# Side-chain replacements in a nanobody against bacterial nicotinamide-nucleotide amidase

Target, nicotinamide-nucleotide amidase: MTIMLEELLREYMRSRGLTLATAESCTGGLVSDRITNISGSSEYFPGGVVAYAYEAKVNLLGVSWDTLNAHGAVSAETVLEMARGARKTFNTDIGISVSGIAGPTGGLPEKPVGTTWFGLATAAGEWTRHFVWDGNRIQNKHYSSEAALQFVVDYLEGKLS

Starting nanobody (VHH): QVQLQESGGGLVQAGGSLRLSCTTSGFTDEYSLYSWFRQAPGEEREFVGGIFSNGGFAEYADSVKGRFTISRDNAKNTFYLQMNSLKTEDTAVYYCARINISGTEGSESVWGQGTQVTVSS

Predicted structure:
């Protein structure tokens, strides 16, 4: 039997009395959609921000223009600031962020289509991950939503150092 | 470090079936995305289908949906592509790929060497 990551997330968040907010770009709200599919998620998930444009990342999440100009929207530096911004905006224990190039266009030699960065911000620490997905646009968004949830679960299971 | 090996390719008549295998070595217990891709001569590589190692979210390209099924056997470190009702346009080299999504760092796909599938009319 397969347990969905968003169901597992509910178990952890409720038992520990923790809260989570999202900052999404390439996933377009899909991480938040999956979280809210679970009954009772309003207890630990006050909300998230979909910040697709640079200006939205700056204005809503407090991402600096210096970071965007130096590293672009799809970078370790940007997703950390996005995750911090979500955590601050919603006053949560955990912020999780996603920014990537879903495709079919928008790739660069050093950031090919499918490149997706993830940020995780907590009082205990901050982490980033990245993957290069090989699917089409819709598949890459789906893969990114799964990886974002797994990142939070890894934190909750003590697997991040 | 992780290595993938495809097998099960061959020549088959249209309407027939084949089962491809992808065996992994190295790291086998981590939550991963397993995918099948194919590439016909002169064509770009295309997604066929994918599945996470927990069995969730099996997805398929529209061109193969209903005809192909992906499954995994984590005890044997193997995932499969069952191909039914084969058509001549399914002729291609088939590749498996894996991304570990539960690790402490990001990764790109690890690719197998490919196995040829030829569907004759």
């Amino acid at each position: 039997m397969t347990i969905m990551l968003e169901e597992l997330l509910r178990e952890y968040m409720r038992s520990r009395g923790l809260t989570l907010a999202t900052a999404e770009s390439c996933t377009g709200g899909l991480v938040s959609d999956r979280i809210t599919n679970i009954s009772g998620s309003s207890e630990y998930f006050p909300g998230g921000v979909v910040a697709y444009a640079y200006e939205a990342k700056v204005n809503l999440l407090g991402v600096s223009w210096d970071t965007l100009n130096a590293h672009g929207a799809v970078s370790a530096e940007t997703v950390l600031e996005m995750a911090r911004g979500a955590r601050k905006t919603f006053n949560t224990d955990i912020g999780i962020s996603v920014s990537g190039i879903a495709g079919p266009t928008g790739g660069l030699p050093e950031k090919p289509v499918g490149t997706t960065w993830f940020g995780l911000a907590t009082a205990a620490g901050e982490w980033t991950r990245h993957f290069v997905w090989d699917g089409n646009r819709i598949q890459n968004k789906h893969y990114s939503s799964e990886a974002a949830l797994q990142f939070v679960v890894d934190y909750l299971e003590g697997k991040l150092s | 470090q992780v290595q993938l090996q495809e097998s099960g390719g061959g020549l088959v008549q249209a309407g027939g079936s084949l089962r491809l295998s992808c065996t992994t070595s190295g790291f086998t217990d981590e939550y991963s995305l397993y995918s099948w891709f194919r590439q016909a001569p002169g064509e770009e590589r295309e997604f066929v289908g994918g599945i996470f190692s927990n069995g969730g979210f099996a997805e398929y390209a529209d061109s193969v949906k209903g005809r192909f099924t992906i499954s995994r056997d984590n005890a044997k470190n193997t995932f499969y592509l069952q191909m039914n009702s084969l058509k001549t346009e399914d002729t291609a080299v088939y590749y498996c790929a894996r991304i570990n999504i539960s690790g402490t760092e990001g990764s790109e796909s690890v690719w197998g060497q490919g196995t040829q599938v030829t569907v004759s009319s």

The site combines a target strand (R129 to V132), the loop that follows it (W133 and D134) and a helix face running from Q139 to Q150, with the target's N-terminus at one edge. The nanobody's CDR3 lies along the strand, while CDR1 and CDR2 mainly cover the helix. Its framework residues F37 and F47 rest against target D134 and Q139, respectively.

All structures and binding outcomes described here come from computation, not from experiment. Numbering is sequential along each chain and follows no antibody scheme, and residues belong to the nanobody unless assigned to the target. Each step modifies the current lead, the best design up to that point, and is compared with it.

## CDR3 along the strand, with CDR1 and CDR2 alongside

Step 1 makes the CDR3 replacement I99->S, and the variant ranks far lower than the starting design. I99 lies against the ring of target F131, whereas the serine variant has no reliable binding pose. A small polar side chain probably cannot supply the nonpolar cover that this ring favors.

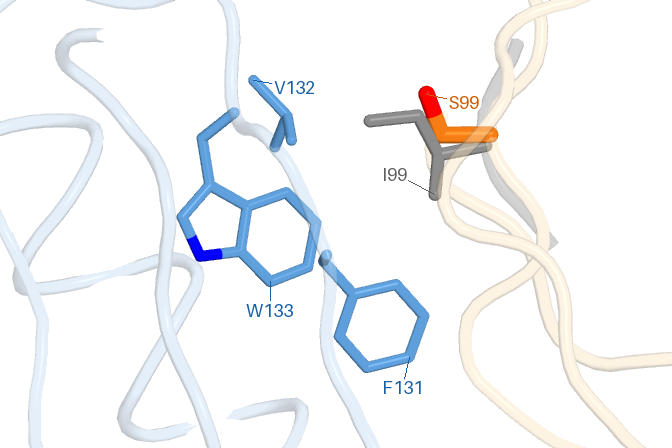
I99->S near target F131, V132 and W133, with the old side chain in gray, the new one in orange and target residues in blue. The close-ups each come from a single predicted structure, whose polar contacts are dashed; a bond that most other predictions lack is treated as absent in the text.

Step 2, N100->D in CDR3, leaves predicted binding essentially unchanged. Asparagine and aspartate both only graze target F131, which may explain why the added negative charge matters little. The starting design remains the current lead.

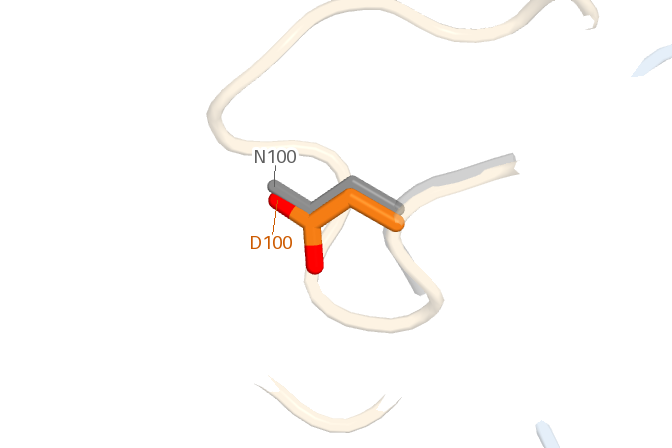
N100->D, with no target residue close enough to be drawn.

Step 3 pairs Y31->D in CDR1 with S102->G in CDR3, and predicted affinity falls. In the current lead, Y31 hydrogen-bonds to target E146 and lies against it and target Q150, which S102 also contacts. The variant cannot be placed with confidence. Exchanging a ring for a carboxylate beside a glutamate is a plausible cause, although the two replacements are not separated.

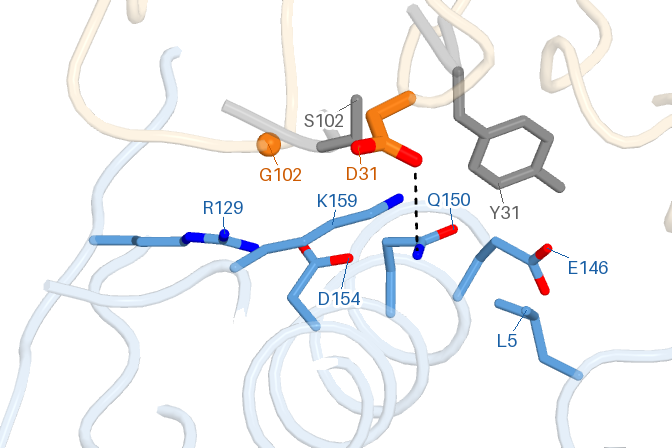
Y31->D and S102->G, with target residues including R129, E146, Q150 and D154.

With G55->F in CDR2 and S107->N in CDR3, step 4 sharply reduces predicted binding. G55 has no steady target contact, S107 forms a backbone-to-backbone hydrogen bond with target V132, and the variant yields no dependable pose. Phenylalanine may distort a turn that needs glycine, or asparagine may disturb the backbone pairing.

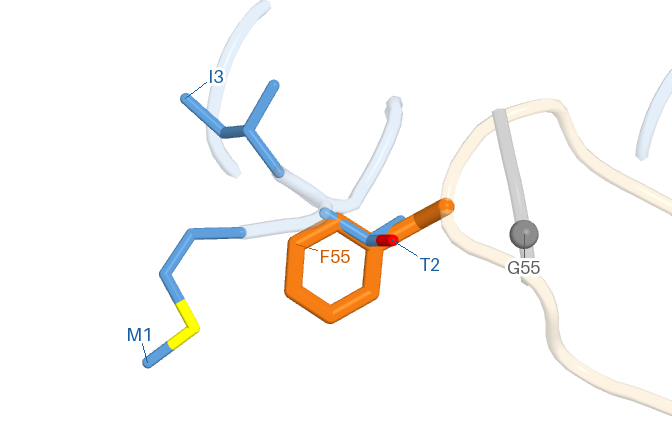
G55->F near target M1, T2 and I3, with the variant laid onto the earlier design's pose.

Step 5 combines S102->G and G106->P, both in CDR3, and predicted binding is improved. G106 only brushes target H130 and F131, but proline settles against target R129 and F131. Position 102 gives up its packing against target Q150 and retains only glancing contacts. Proline adds nonpolar surface and may stiffen the loop, while glycine may ease its bend, so neither can be credited alone. The result also suggests that Y31->D is the liability in step 3. Both replacements are carried forward in the current lead.

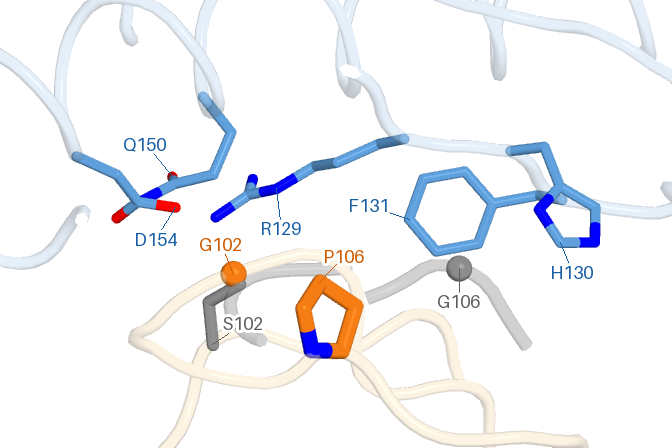
S102->G and G106->P beside target R129, H130, F131, Q150 and D154.

## CDR2 between the helix and the N-terminus

Step 6 introduces G50->P and G56->A into CDR2 and ranks far below the current lead. The glycines make only slight contact, G50 with target Y143 and G56 with target T2, and no trustworthy pose emerges once they are replaced. Proline removes a backbone hydrogen-bond donor and may disrupt the nanobody's strand at the base of CDR2, but its effect is not isolated.

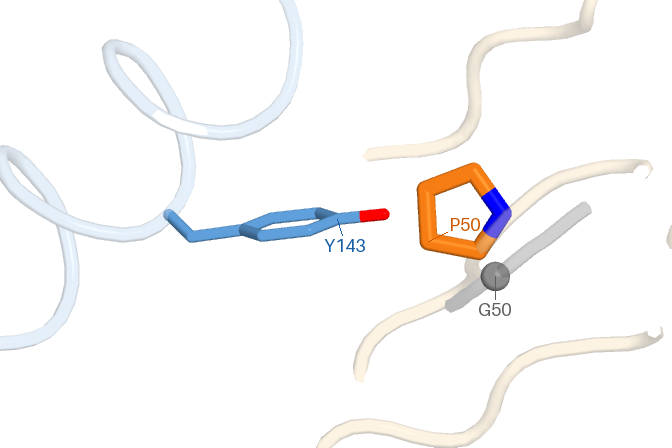
G50->P beside target Y143.

In step 7, N54->Y in CDR2 causes a large fall in predicted affinity. N54 rests against target T2 and hydrogen-bonds to it through its own backbone, while the tyrosine variant has no well-defined placement. The ring may be too bulky here, or the turn may need a backbone shape that asparagine adopts more readily.

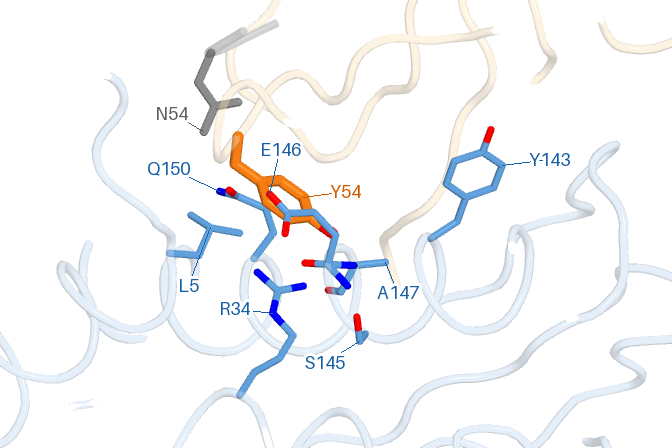
N54->Y laid onto the earlier design's pose, with target residues including L5, R34, E146 and Q150.

Step 8 joins N54->Y to I101->E in CDR3, and the pair also ranks much lower. I101 nestles against target F131, W133 and Q150, with its backbone hydrogen-bonded to target R129. The variant's binding mode is unresolved. Burying a charge among aromatic rings should be costly, but N54->Y already produces a large loss alone, so the glutamate's share is unknown.

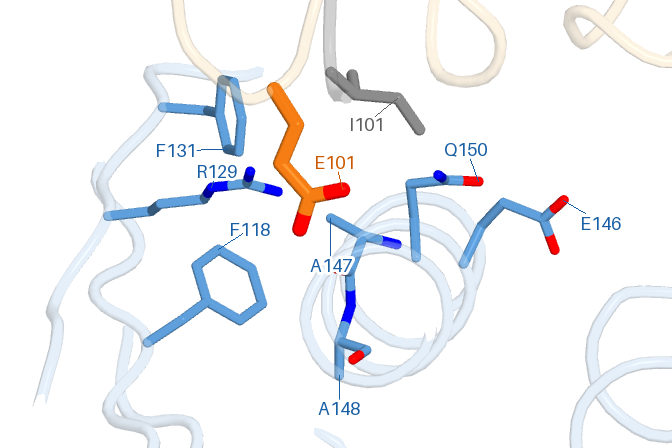
I101->E laid onto the earlier design's pose, with target residues including R129, F131, E146 and Q150.

Step 9 tests G50->L alone, and predicted binding is greatly reduced. The marginal contact of G50 with target Y143 gives way to a complex that cannot be modelled reliably. Together with step 6, this suggests that the position has little room for a side chain, even though glycine contributes almost no contact itself.

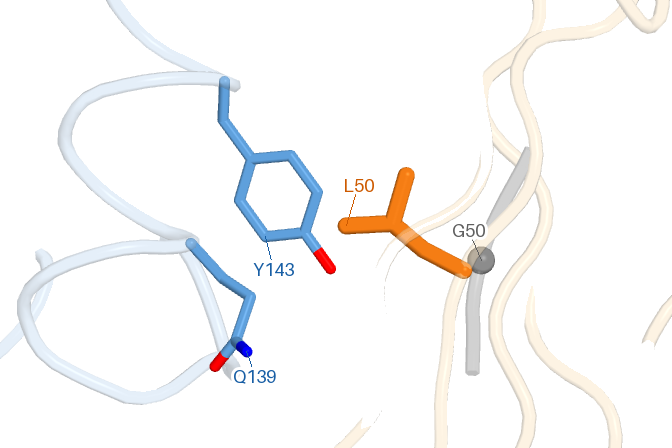
G50->L near target Q139 and Y143.

## The aromatic patch and its rim

Step 10 makes Y31->R in CDR1 and N54->D in CDR2, and predicted affinity drops steeply. The current lead sets Y31 against target E146 and Q150, and N54 against target T2, but the variant gives no credible pose. Arginine might seem a natural partner for that glutamate, yet it lacks tyrosine's rigid ring, and aspartate adds charge near the same acidic surface. Either could be responsible, though the losses with both charges at position 31 are consistent with a need for the ring.

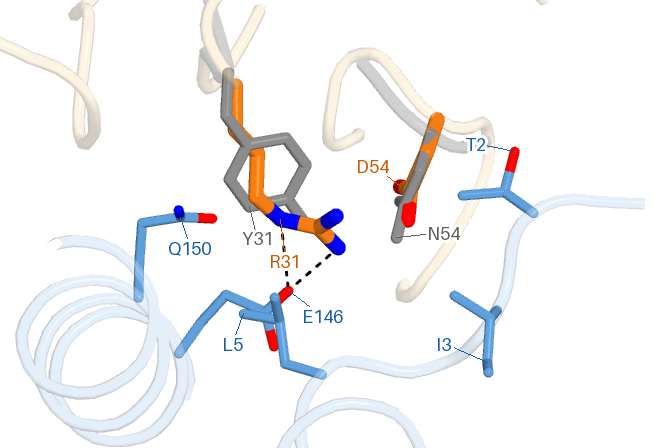
Y31->R and N54->D with target T2, I3, L5, E146 and Q150.

The CDR3 replacements I101->L and T104->D, in step 11, rank far lower. Beforehand, I101 fits against target F131, W133 and Q150, and T104 hydrogen-bonds to the backbone of target K159. Afterwards the placement is uncertain. Leucine branches at a different carbon and may fit the rings poorly, while aspartate cannot donate a hydrogen bond as threonine can.

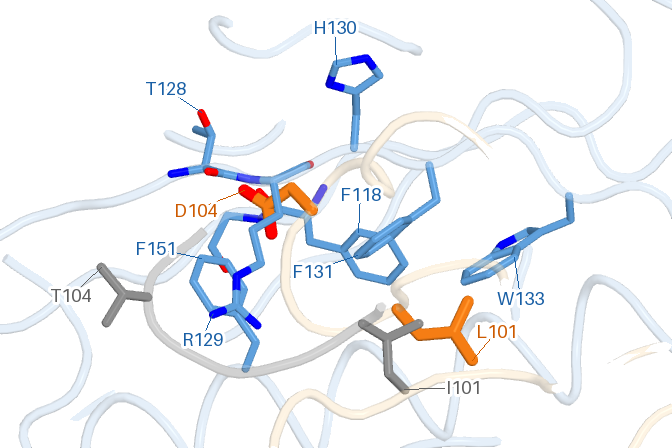
I101->L and T104->D laid onto the earlier design's pose, with target residues including R129, H130, F131 and W133.

Step 12 brings together F52->R in CDR2 and G102->Y in CDR3, with a large reduction in predicted binding. F52 covers target Y143 and E146, and G102 skims target R129, Q150 and D154. No convincing complex is found for the variant. Lost aromatic packing on the helix and crowding at position 102 are both reasonable explanations.

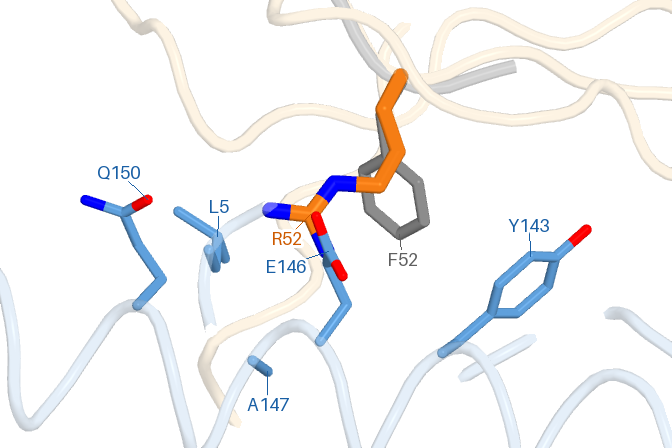
F52->R laid onto the earlier design's pose, near target L5, Y143, E146, A147 and Q150.

After L33->W in CDR1, step 13, predicted affinity falls sharply. Leucine contacts both target W133 and Y143 at the center of the site, and the tryptophan variant cannot be positioned reliably. The indole is probably too large for a space that leucine already fills.

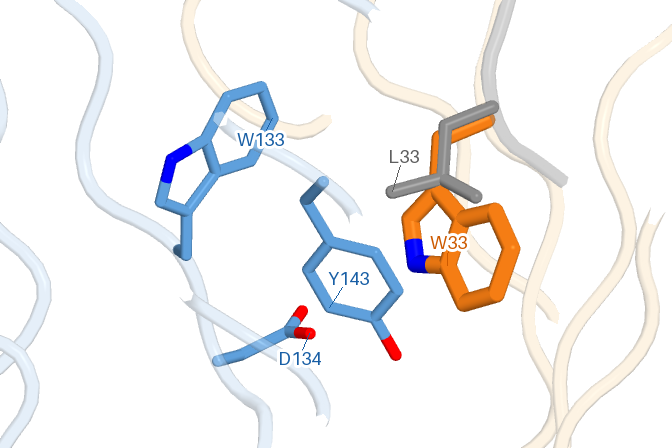
L33->W beside target W133, D134 and Y143.

Step 14 combines F52->L in CDR2 with I99->L in CDR3 and ranks much lower. In the current lead, F52 lies on target Y143 and E146, and I99 on target F131 and W133. The variant's contacts are too uncertain to read. Both replacements preserve hydrophobicity, so shape appears to matter at one or both positions.

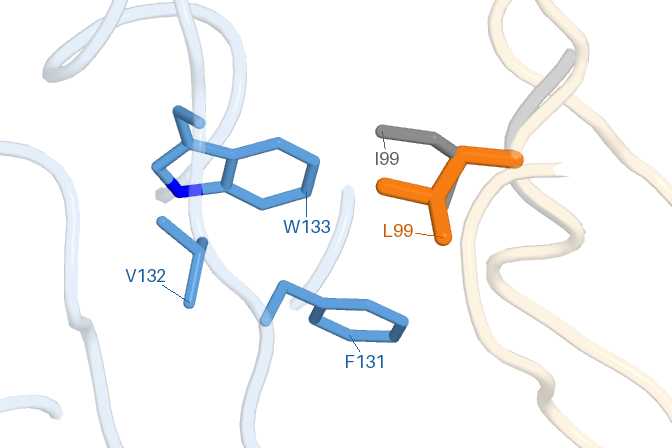
I99->L near target F131, V132 and W133.

## The N-terminal edge and the adjoining core

Step 15 makes G56->R in CDR2, and predicted affinity rises substantially. Where glycine scarcely reaches target T2, arginine lies along target T2 and L5 and hydrogen-bonds to the backbone of target I3. Its long aliphatic stem and hydrogen-donating tip seem well matched to an edge that offers both nonpolar side chains and accessible backbone.

The pose also shifts. Y31 leaves target E146, losing that hydrogen bond, and meets target F131, while N54 loses its backbone hydrogen bond to target T2. S35 gains a hydrogen bond to target D134, and F52 reaches target W133. Some of the benefit may therefore come from reseating the whole interface. R56 joins G102 and P106 in the current lead.

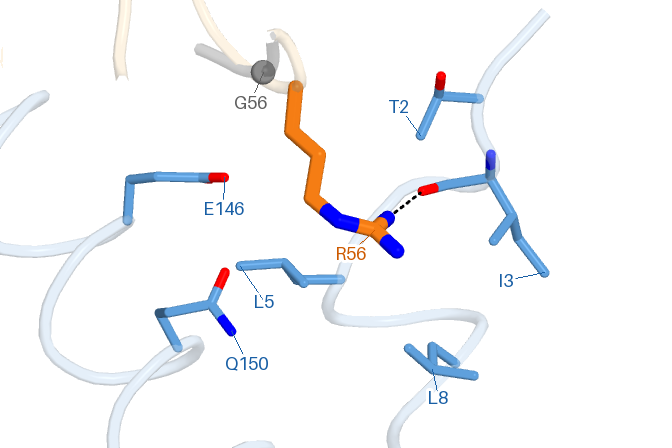
G56->R with target T2, I3, L5, L8, E146 and Q150, the old binder being laid onto the new pose.

In step 16, F57->H in CDR2 and I101->V in CDR3 greatly reduce predicted binding. F57 sits against target H142 and E146, whereas histidine only grazes target R34 and E146. Valine keeps the contact with target F131, adds target W133, and exchanges packing against target R129 for a backbone hydrogen bond to it.

The pose moves again, undoing the contacts that Y31, S35 and F52 gain in step 15. Other contacts appear, including the hydrogen bond from Y31 to target E146, but evidently do not compensate. Poorer coverage of the helix by the more polar histidine is a plausible cause, though the shorter valine may contribute.

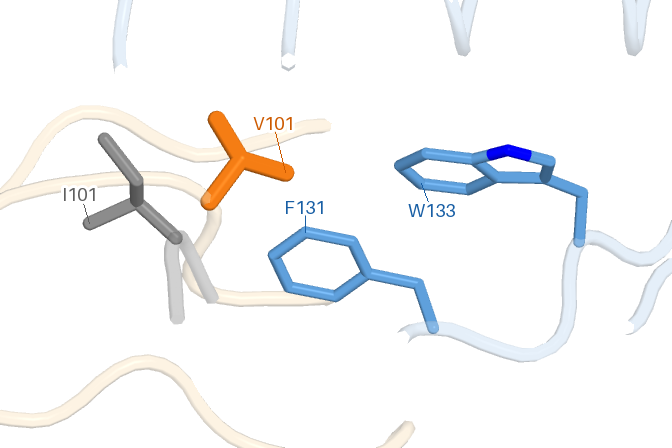
I101->V beside target F131 and W133, with the old binder laid onto the new pose.

Step 17, L33->Y in CDR1 with G103->E in CDR3, ranks far below the current lead. L33 is seated against target W133 and Y143, G103 lightly touches target W117 and H130, and the variant has no dependable pose. Tyrosine may overfill the center, as proposed for tryptophan, although replacing the glycine could also strain CDR3.

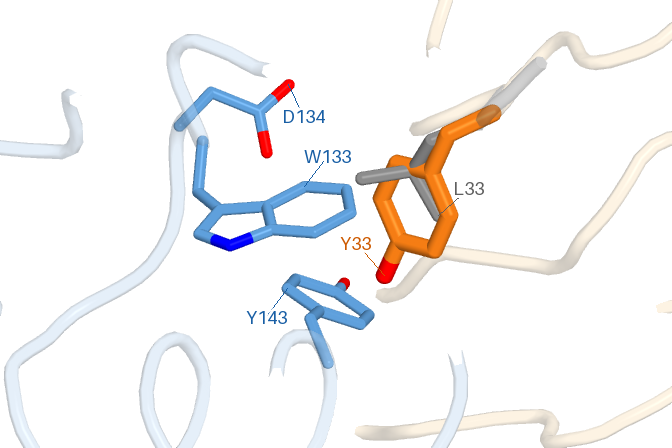
L33->Y laid onto the earlier design's pose, near target W133, D134 and Y143.

## The interface as a whole

The best design is the step 15 variant, carrying G56->R, S102->G and G106->P. It ranks far higher than the starting design, and its interface is predicted with moderate confidence.

Final nanobody: QVQLQESGGGLVQAGGSLRLSCTTSGFTDEYSLYSWFRQAPGEEREFVGGIFSNGRFAEYADSVKGRFTISRDNAKNTFYLQMNSLKTEDTAVYYCARINIGGTEPSESVWGQGTQVTVSS

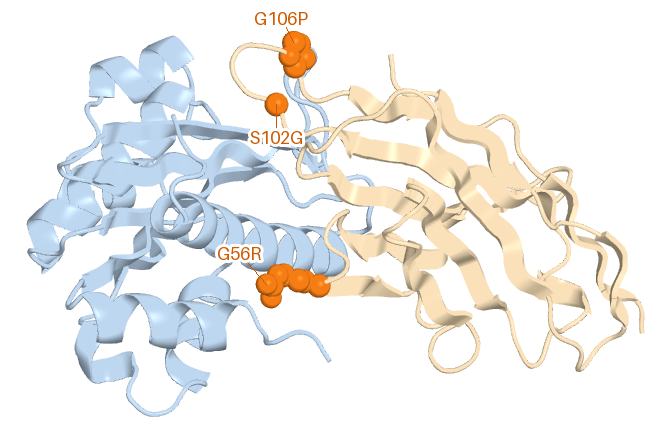
The final complex, with the target in pale blue, the nanobody in pale orange and side chains that differ from the start as orange spheres.

The predictions favor closely fitted hydrophobic side chains over target F131, W133 and Y143, with leucine at 33 and isoleucines at 99 and 101. Aromatic rings at 31, 52 and 57 cover the target helix, including its polar residues. Hydrogen bonds surround this core, linking S35 to target D134, N54 to target Q150, E59 to target H142, and G102 and S107 to the target strand.

The predicted gains lie at the margins, where a long hydrogen-bond donor at 56 reaches the target's N-terminus and the pairing of G102 with P106 suits CDR3. The predictions argue against a small polar residue at 99, a large ring at 33 or 54, and added bulk at 50. On the less direct evidence of paired replacements, they also disfavor charges in place of the rings at 31 and 52, and even conservative exchanges among the hydrophobic core residues.